Designing a minibinder against HisH

Our target is HisH from Actinomycetes, a subunit of imidazole glycerol phosphate synthase, an enzyme of histidine biosynthesis. The site is mostly loops, together with the end of a helix, and offers a surface rich in glycine, alanine and proline among charged side chains.

Here is the target sequence: MRAMETQSTEANSSTATPAEQGAPTVAGGRRPSVALLDYGSGNIRSAQRAIERAGAEVTVTNDPKTVLNADGLLVPGVGAFASCMTGLRKVQGARLIGERLAGGRPVLGICVGMQILFEHGVEFADGAHGSSEIEGAGEWPGTVRRLDAKILPHMGWNTVDTDPAGSQMFDGLPADERFYFVHSYGVQEWELHTDGRTRAPLVHWAQHEDCRFVAAVENGPLWATQFHPEKSGDAGAHLLRNWVKTL

We start from this 90-residue binder: MDKNTKFLSRSYFYQLFYELYKEEKKEGYGGSGYEKEAKSIEEFKEFLKEKLSEKEYEKIKEKIEKLKKEHKDDLDEIYEISKDILKLLK

The predicted pose of the binder on its target:
């Protein structure tokens, strides 16, 4: 009979932070697995800690089997759209996202990780050169463009106009809740038009000066935020717990 | 078929399989999850019959029945089938 193997197993897995304060207790006692996509374009430490606090076990990886088998996939991103797309292609990230979504498997994009889900982005060319459109992962129609605002980046705490039609993302949060934004580019038009037969994506907007832009989307298994919930205090933590609950 | 129809069809596809995935994780096989799975596949078939010619639908009919029978964790196979369907919808 194999005796308990306490030391080697726990020693190998005990590199997790000692005190995961604020981690939710989930009925059944199991923690969902989350792959955090490692493609060289994110501030992954803050996102990793925030998802762990939300009650998930996080693996930073780009291994296809790990990504496809996880309960959730987190796609982070900061910096330029083009740089993030270059990194995403090197690890086959667009295909991995597409494969998960085709099977109904949850994906969350944050900041530039949201932006690359759109058809195109216009960065580095300052939007003045039409030939500088960069192809994104293309899960949604639309183009990421420089915000039509005087003060850029849009940096700081701001509210989000939530769609009242039953958001899971914002469930249990006040309507005047604030989240942390830092971006100069965004989606200023939502181009997917439903025919009333399917459930429309929930599209949540924010405003900076006279510029309205897409702040978050809930589209079945695909969620995305322009803001950084991992940097948005208690409101961000609540939002991330809502996502982990869907896993 | 226009660009919007392609993205709308993709969104529909994601939502159908998302509901099936949630039921599978929550209840396992059987019960209300089984009934929703069957209904969701039939809704998807009716959507495709509306958007495709009869000849085009016949080409993918076997693939649709495979999705119905083989709700497996082979995401690569599901993805390839979804791409084939989406090519016809373009």
């Amino acid at each position: 009979m194999r005796a308990m193997e306490t030391q080697s197993t726990e020693a190998n897995s005990s590199t997790a932070t000692p005190a995961e304060q604020g981690a939710p207790t989930v009925a059944g006692g199991r923690r969902p697995s989350v792959a955090l996509l490692d493609y060289g374009s994110g501030n992954i430490r803050s996102a990793q800690r925030a998802i762990e606090r939300a009650g998930a076990e996080v693996t930073v990886t780009n291994d296809p089997k790990t990504v496809l088998n996880a309960d959730g996939l987190l796609v982070p991103g900061v910096g330029a759209f083009a740089s993030c797309m270059t990194g995403l292609r090197k690890v086959q990230g667009a295909r991995l996202i597409g494969e998960r979504l085709a099977g109904g498997r949850p994906v969350l994009g944050i900041c530039v990780g949201m932006q690359i889900l759109f058809e195109h982005g216009v960065e580095f060319a300052d939007g003045a050169h039409g030939s500088s459109e960069i192809e994104g992962a293309g899960e949604w129609p639309g183009t990421v463009r420089r915000l039509d605002a005087k003060i850029l980046p849009h940096m700081g705490w701001n509210t989000v106009d939530t769609d009242p039609a039953g958001s899971q993302m914002f469930d249990g949060l006040p309507a005047d809740e604030r989240f942390y934004f830092v971006h100069s580019y965004g989606v200023q038009e939502w181009e997917l038009h439903t025919d009333g037969r399917t459930r429309a994506p929930l599209v949540h907007w924010a405003q900076h000066e006279d510029c309205r832009f897409v702040a978050a989307v809930e589209n079945g298994p695909l969620w995305a935020t322009q803001f950084h919930p991992e940097k948005s205090g208690d409101a961000g933590a609540h939002l991330l717990r809502n996502w982990v609950k869907t896993l | 078929m226009d660009k919007n129809t392609k993205f709308l069809s993709r969104s529909y596809f994601y939502q159908l399989f998302y509901e099936l995935y949630k039921e599978e994780k929550k209840e396992g096989y059987g019960g209300s999850g089984y009934e929703k799975e069957a209904k969701s596949i039939e809704e998807f078939k009716e959507f495709l019959k509306e958007k495709l010619s009869e000849k085009e639908y016949e080409k993918i009919k076997e693939k649709i029945e495979k999705l119905k029978k083989e709700h497996k964790d082979d995401l690569d196979e599901i993805y390839e089938i979804s791409k084939d369907i989406l090519k016809l919808l373009k």

The binder meets HisH mainly through helices 1 and 4. Each step makes one or two swaps in the parent, the best design so far. Every structure and outcome here comes from computed models of the complex, and nothing is measured.

1. We begin with p.Tyr18Leu and p.Glu80Tyr, and the predicted effect is strongly negative. In the parent, Tyr18 on helix 1 lies against the target's Gly104, Gly220 and Pro221, while Glu80 on helix 4 pairs with target Arg95. The variant cannot be placed reliably. Losing either a flat ring over glycines or a charge pair could be responsible.

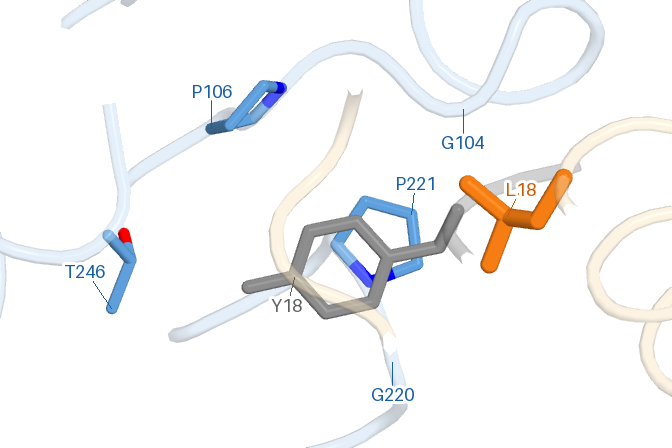
The p.Tyr18Leu swap, with the old side chain gray, the new one orange, and target residues including Gly104, Gly220 and Pro221 blue. Each close-up shows one of several predicted models, with close polar atoms joined by dashes; the description keeps to bonds found in a majority of the models.

2. With p.Phe13Tyr, the modelled interface improves. The added hydroxyl offers no obvious explanation, since this helix 1 ring goes from resting on target Ala102 to grazing it. The benefit may lie elsewhere: binder Lys51 pairs with target Asp195, binder Ser82 meets Ala102, and binder Lys25 trades the target's Asp71 for its Leu247 backbone. This becomes the parent.

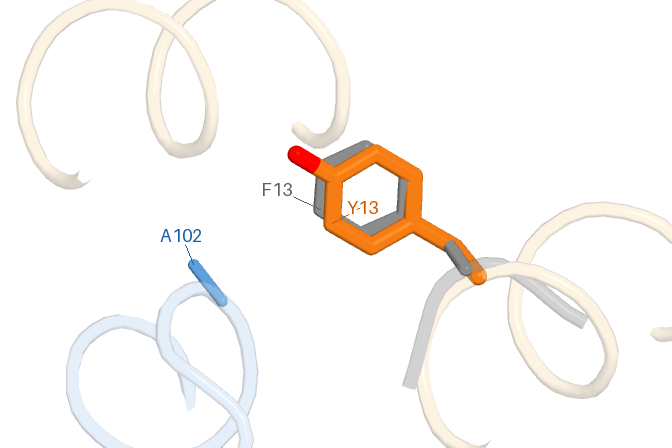
The p.Phe13Tyr swap beside target Ala102.

3. Next come p.Tyr21Arg and p.Tyr79Phe, and computed binding goes up. Binder Arg21 keeps the target's Gly104 and Arg105, despite the like charge, but leaves Pro106. On helix 4, Phe79 gives up a hydrogen bond to Arg105 and extends its packing to target Glu99. Salt bridges also form from binder Asp76 and Lys90 to target Arg105 and Glu139, respectively. We cannot divide the credit, and both swaps carry forward.

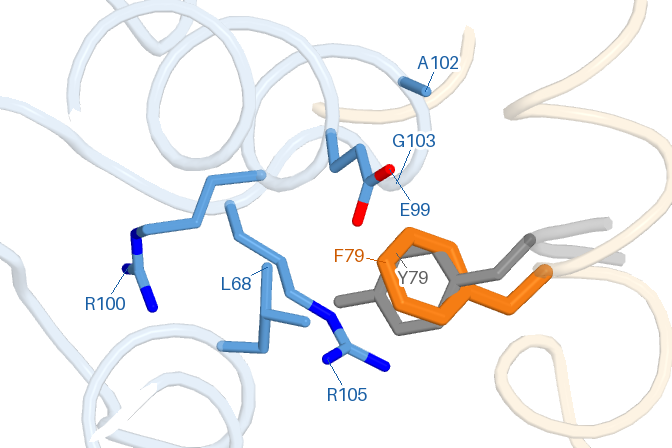
The p.Tyr79Phe swap among target Glu99, Ala102, Gly103 and Arg105.

4. The pair p.Arg21His and p.Lys51Trp underperforms badly in silico. The parent's Arg21 lies along target Gly104 and Arg105, and its Lys51, on helix 2, bridges to target Asp195. Rings may fit poorly where these flexible, charged chains sit, but there is no trustworthy model of the new complex to tell us.

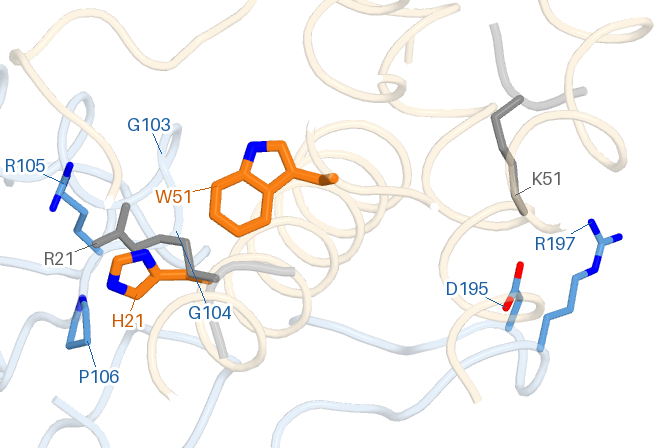
The p.Arg21His and p.Lys51Trp swaps with target Gly104, Arg105, Asp195 and Arg197.

5. After p.Phe7Glu, computed binding goes down sharply. Binder Phe7, early in helix 1, nestles among the target's Glu119, Glu139, Trp140 and Pro141, whereas the variant finds no dependable position. A carboxylate probably sacrifices nonpolar packing while repelling the two glutamates.

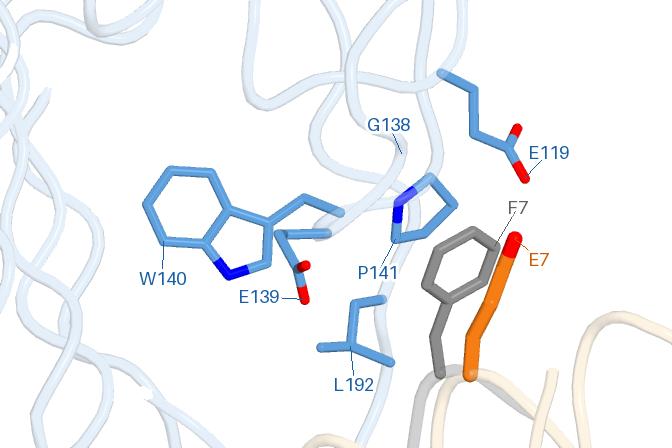
The p.Phe7Glu swap among target Glu119, Glu139, Trp140 and Pro141.

6. Now take p.Glu50Gln: the modelled interface deteriorates greatly. On helix 2, a salt bridge to target Arg197 becomes a hydrogen bond. Farther away, binder Phe79 leaves target Arg105 and binder Lys90 releases target Ala137 and Glu139, though other contacts form. The modest local change does not explain so large a drop.

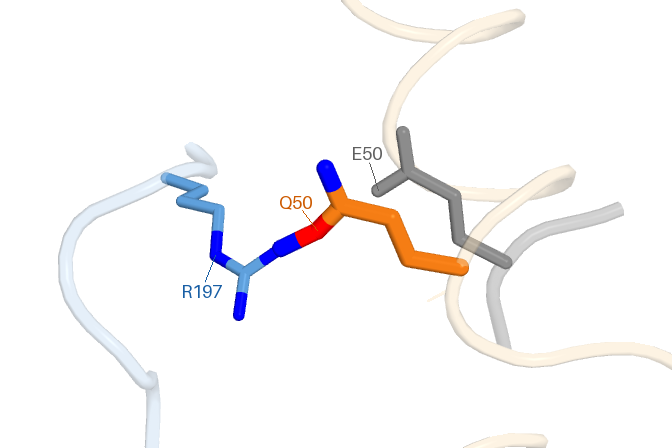
The p.Glu50Gln swap beside target Arg197.

7. For p.Phe79Met with p.Lys83Arg, the predicted effect is negative. The binder's Phe79 covers target Glu99, Ala102, Gly103 and Arg105, while methionine reaches only Gly103. Binder Arg83 preserves the salt bridge to Glu99 but loses Ala102. Thinner packing along helix 4 is a plausible cause, and the parent stays.

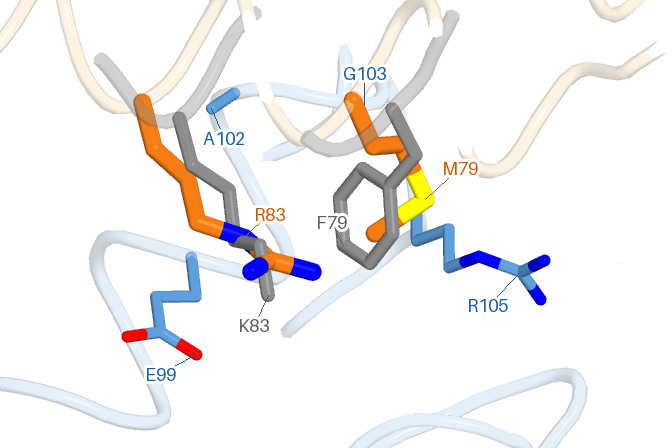
The p.Phe79Met and p.Lys83Arg swaps with target Glu99, Ala102, Gly103 and Arg105.

8. Combining p.Tyr13Leu and p.Phe17Met gives a design that far outperforms the parent in silico. Both old rings on helix 1 only skim the target. Now Leu13 sits against target Ala102, and Met17 against Ala102 and Gly103. Binder Tyr14 also gains packing, and binder Arg10 bonds to the backbone of target Gly138. Aliphatic chains may follow this helix end more closely than rigid rings do, though neither swap is tested alone. We keep both.

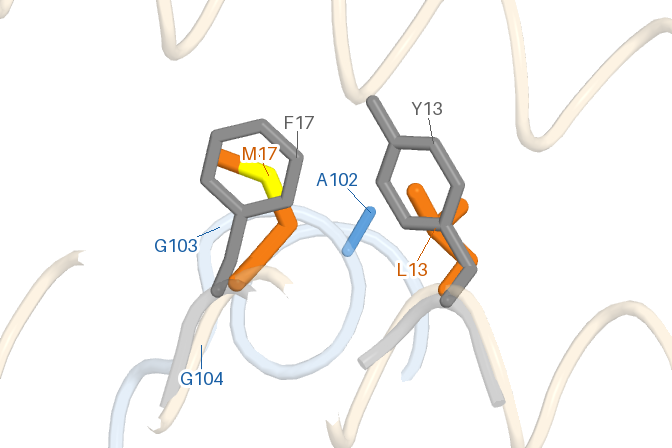
The p.Tyr13Leu and p.Phe17Met swaps with target Ala102, Gly103 and Gly104.

9. With p.Phe47Tyr, computed binding holds steady. This helix 2 ring still leans on target Arg197, and adds contact with Thr198 and a hydrogen bond to Asp195. Perhaps the bond only repays the cost of taking the hydroxyl out of water. We stay with phenylalanine.

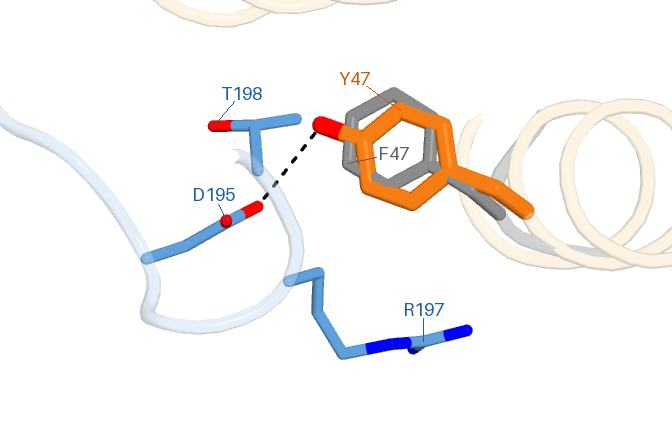
The p.Phe47Tyr swap near target Asp195, Arg197 and Thr198.

10. The charge reversal p.Glu50Arg has an essentially neutral predicted effect. The binder loses its salt bridge to target Arg197 and puts a like charge nearby, but the arginine pairs with target Asp195 instead. A loop bearing both charges seems to accept either partner. The parent is unchanged.

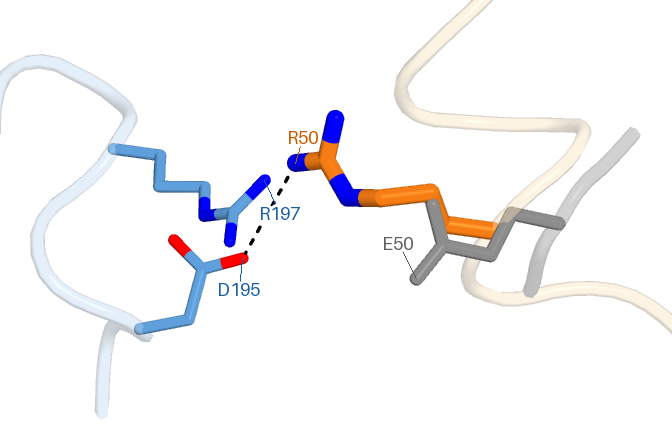
The p.Glu50Arg swap near target Asp195 and Arg197.

11. On making p.Ser82Asn and p.Leu86Ile, we see the modelled interface deteriorate. Both helix 4 positions keep their partners: residue 82 bonds to the backbone of target Ala102, and residue 86 touches target Gly98 and Ala102. However, binder Leu13 loses Ala102 and binder Gln15 changes backbone partner, so the new shapes may nudge helix 1. Neither swap is kept.

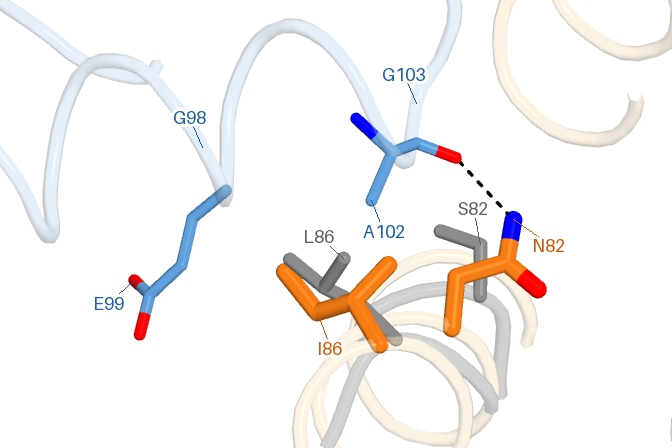
The p.Ser82Asn and p.Leu86Ile swaps near target Gly98 and Ala102.

12. We turn to p.Arg10Gln and p.Met17Leu, and computed binding goes down steeply. Binder residue 10 shifts its hydrogen bonding from target Gly138 to Glu139, and Leu17 retains target Ala102 but misses Gly103. The binder's Leu13, Tyr14 and Tyr18 each lose some packing too. Either the missing positive charge or leucine's shorter reach could unsettle the helix.

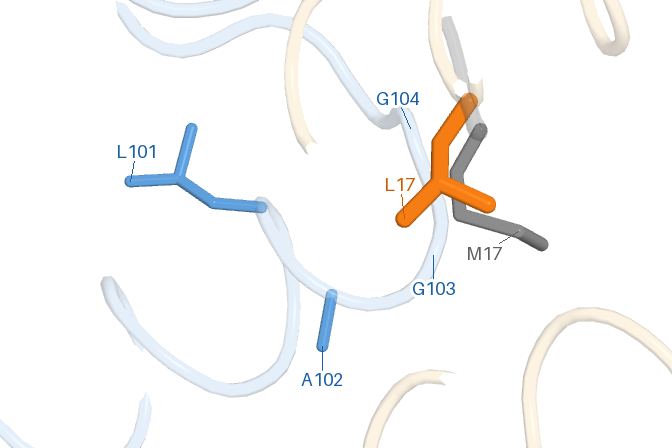
The p.Met17Leu swap beside target Ala102 and Gly103.

13. Together, p.Phe7Leu and p.Lys25Arg roughly match the parent in silico. Binder Leu7 retains only target Pro141 from the ring's contacts. At the other end of helix 1, Arg25 keeps the backbone bond to target Leu247 and adds one to Thr246, while approaching the target's positive Arg30. Leucine may suffice, or the swaps may offset each other. Neither carries forward.

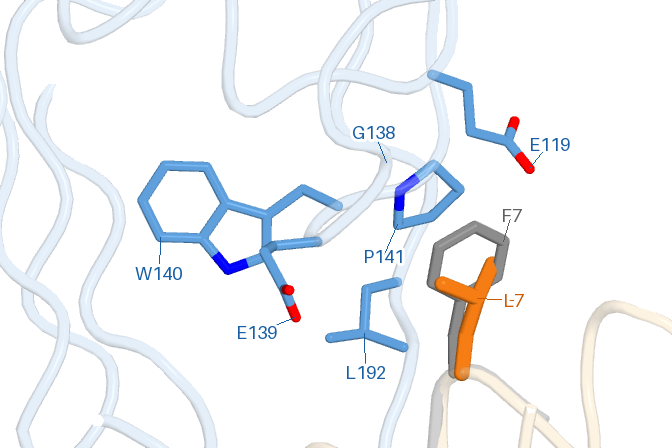
The p.Phe7Leu swap among target Glu119, Glu139, Trp140 and Pro141.

14. For p.Leu13Lys plus p.Tyr14Val, the predicted effect is severely negative. The parent's Leu13 covers target Ala102, and its Tyr14 fits against target Leu101, Ala102 and Pro221 while bonding to Glu139. No reliable arrangement emerges for the variant. A charge on this nonpolar patch may be costly, as may valine's low helix propensity.

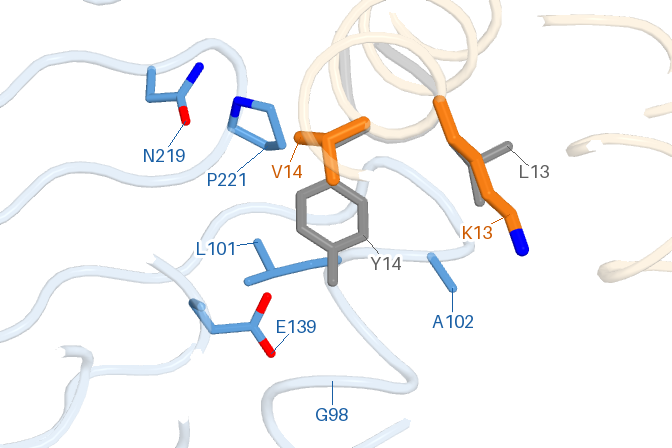
The p.Leu13Lys and p.Tyr14Val swaps with target Leu101, Ala102, Glu139 and Pro221.

15. The design with p.Tyr14His and p.Gln15Leu underperforms in silico. Binder His14 holds the target's Leu101 and Pro221 but loses Ala102 and Glu139. Binder Leu15 cannot make glutamine's hydrogen bond to the backbone of target Gly220, and merely brushes the loops. That lost bond or a polar ring beside Leu101 could account for the decline.

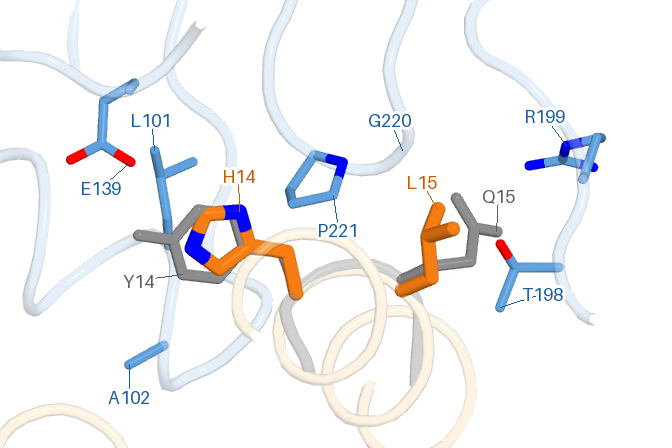
The p.Tyr14His and p.Gln15Leu swaps with target Leu101, Glu139, Gly220 and Pro221.

16. With p.Glu50Phe, the modelled interface is about as good as before. The binder's new ring lies against target Arg197, and that packing may stand in for the salt bridge, which appears dispensable in this parent. We retain glutamate.

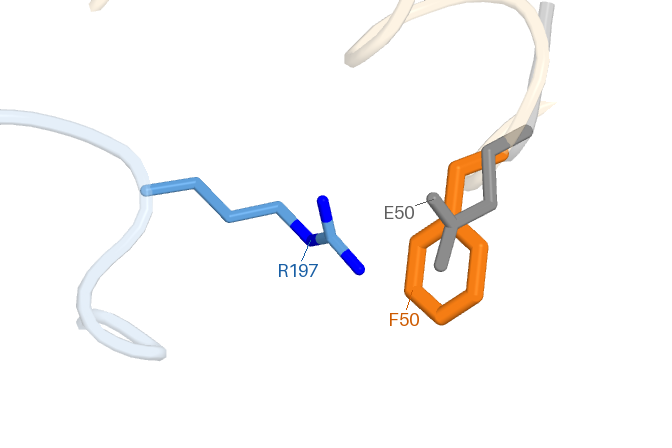
The p.Glu50Phe swap beside target Arg197.

17. The swap p.Tyr14Ala leaves computed binding about level. Alanine still touches the target's Leu101 and Pro221, although it loses Ala102 and Glu139, and binder Gln15 moves its backbone bond from target Gly220 to Arg199. This suggests that losing tyrosine alone does not explain steps 14 and 15, where the particular replacements or their companion swaps are likelier causes. The parent stands.

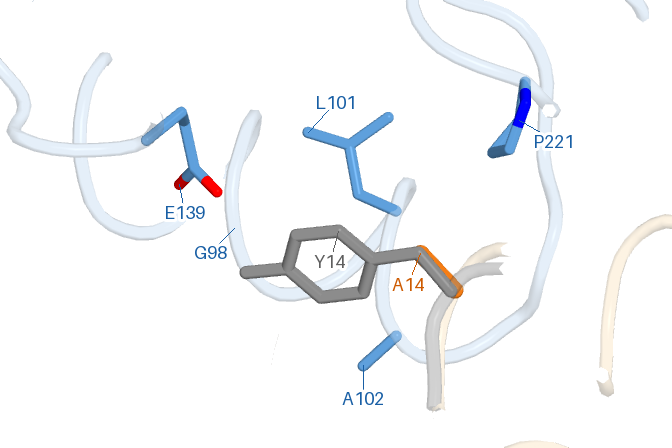
The p.Tyr14Ala swap among target Leu101, Ala102, Glu139 and Pro221.

The best design is therefore the one from step 8, which far outperforms the start in silico. It carries p.Phe13Leu, reached by way of tyrosine, along with p.Phe17Met, p.Tyr21Arg and p.Tyr79Phe.

Here is its sequence: MDKNTKFLSRSYLYQLMYELRKEEKKEGYGGSGYEKEAKSIEEFKEFLKEKLSEKEYEKIKEKIEKLKKEHKDDLDEIFEISKDILKLLK

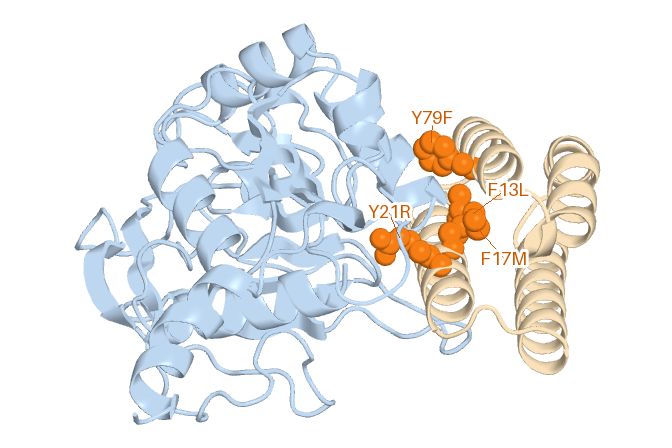
The whole final complex, with the target pale blue, the binder pale orange and side chains that differ from the start as orange spheres.

So what does this target want? The predictions favor close nonpolar packing around its Ala102 and Gly103, supplied by the binder's Leu13 and Met17 on helix 1 and Phe79 and Leu86 on helix 4. They favor a hydrophobic side chain at binder position 7, and designs that keep Tyr18 over the target's glycine-bearing loops. Around this core, the binder's Arg10, Gln15, Arg21 and Ser82 offer hydrogen bonds to the target backbone, though most of these preferences rest on paired swaps.

There is more freedom at binder position 14, which accepts alanine, and at 47, which accepts tyrosine. Position 50 tolerates arginine or phenylalanine, although glutamine fares badly in an earlier parent. The predictions argue against an acid at position 7 and, less directly, against a charge at 13 or swaps that thin the packing over the target's helix end.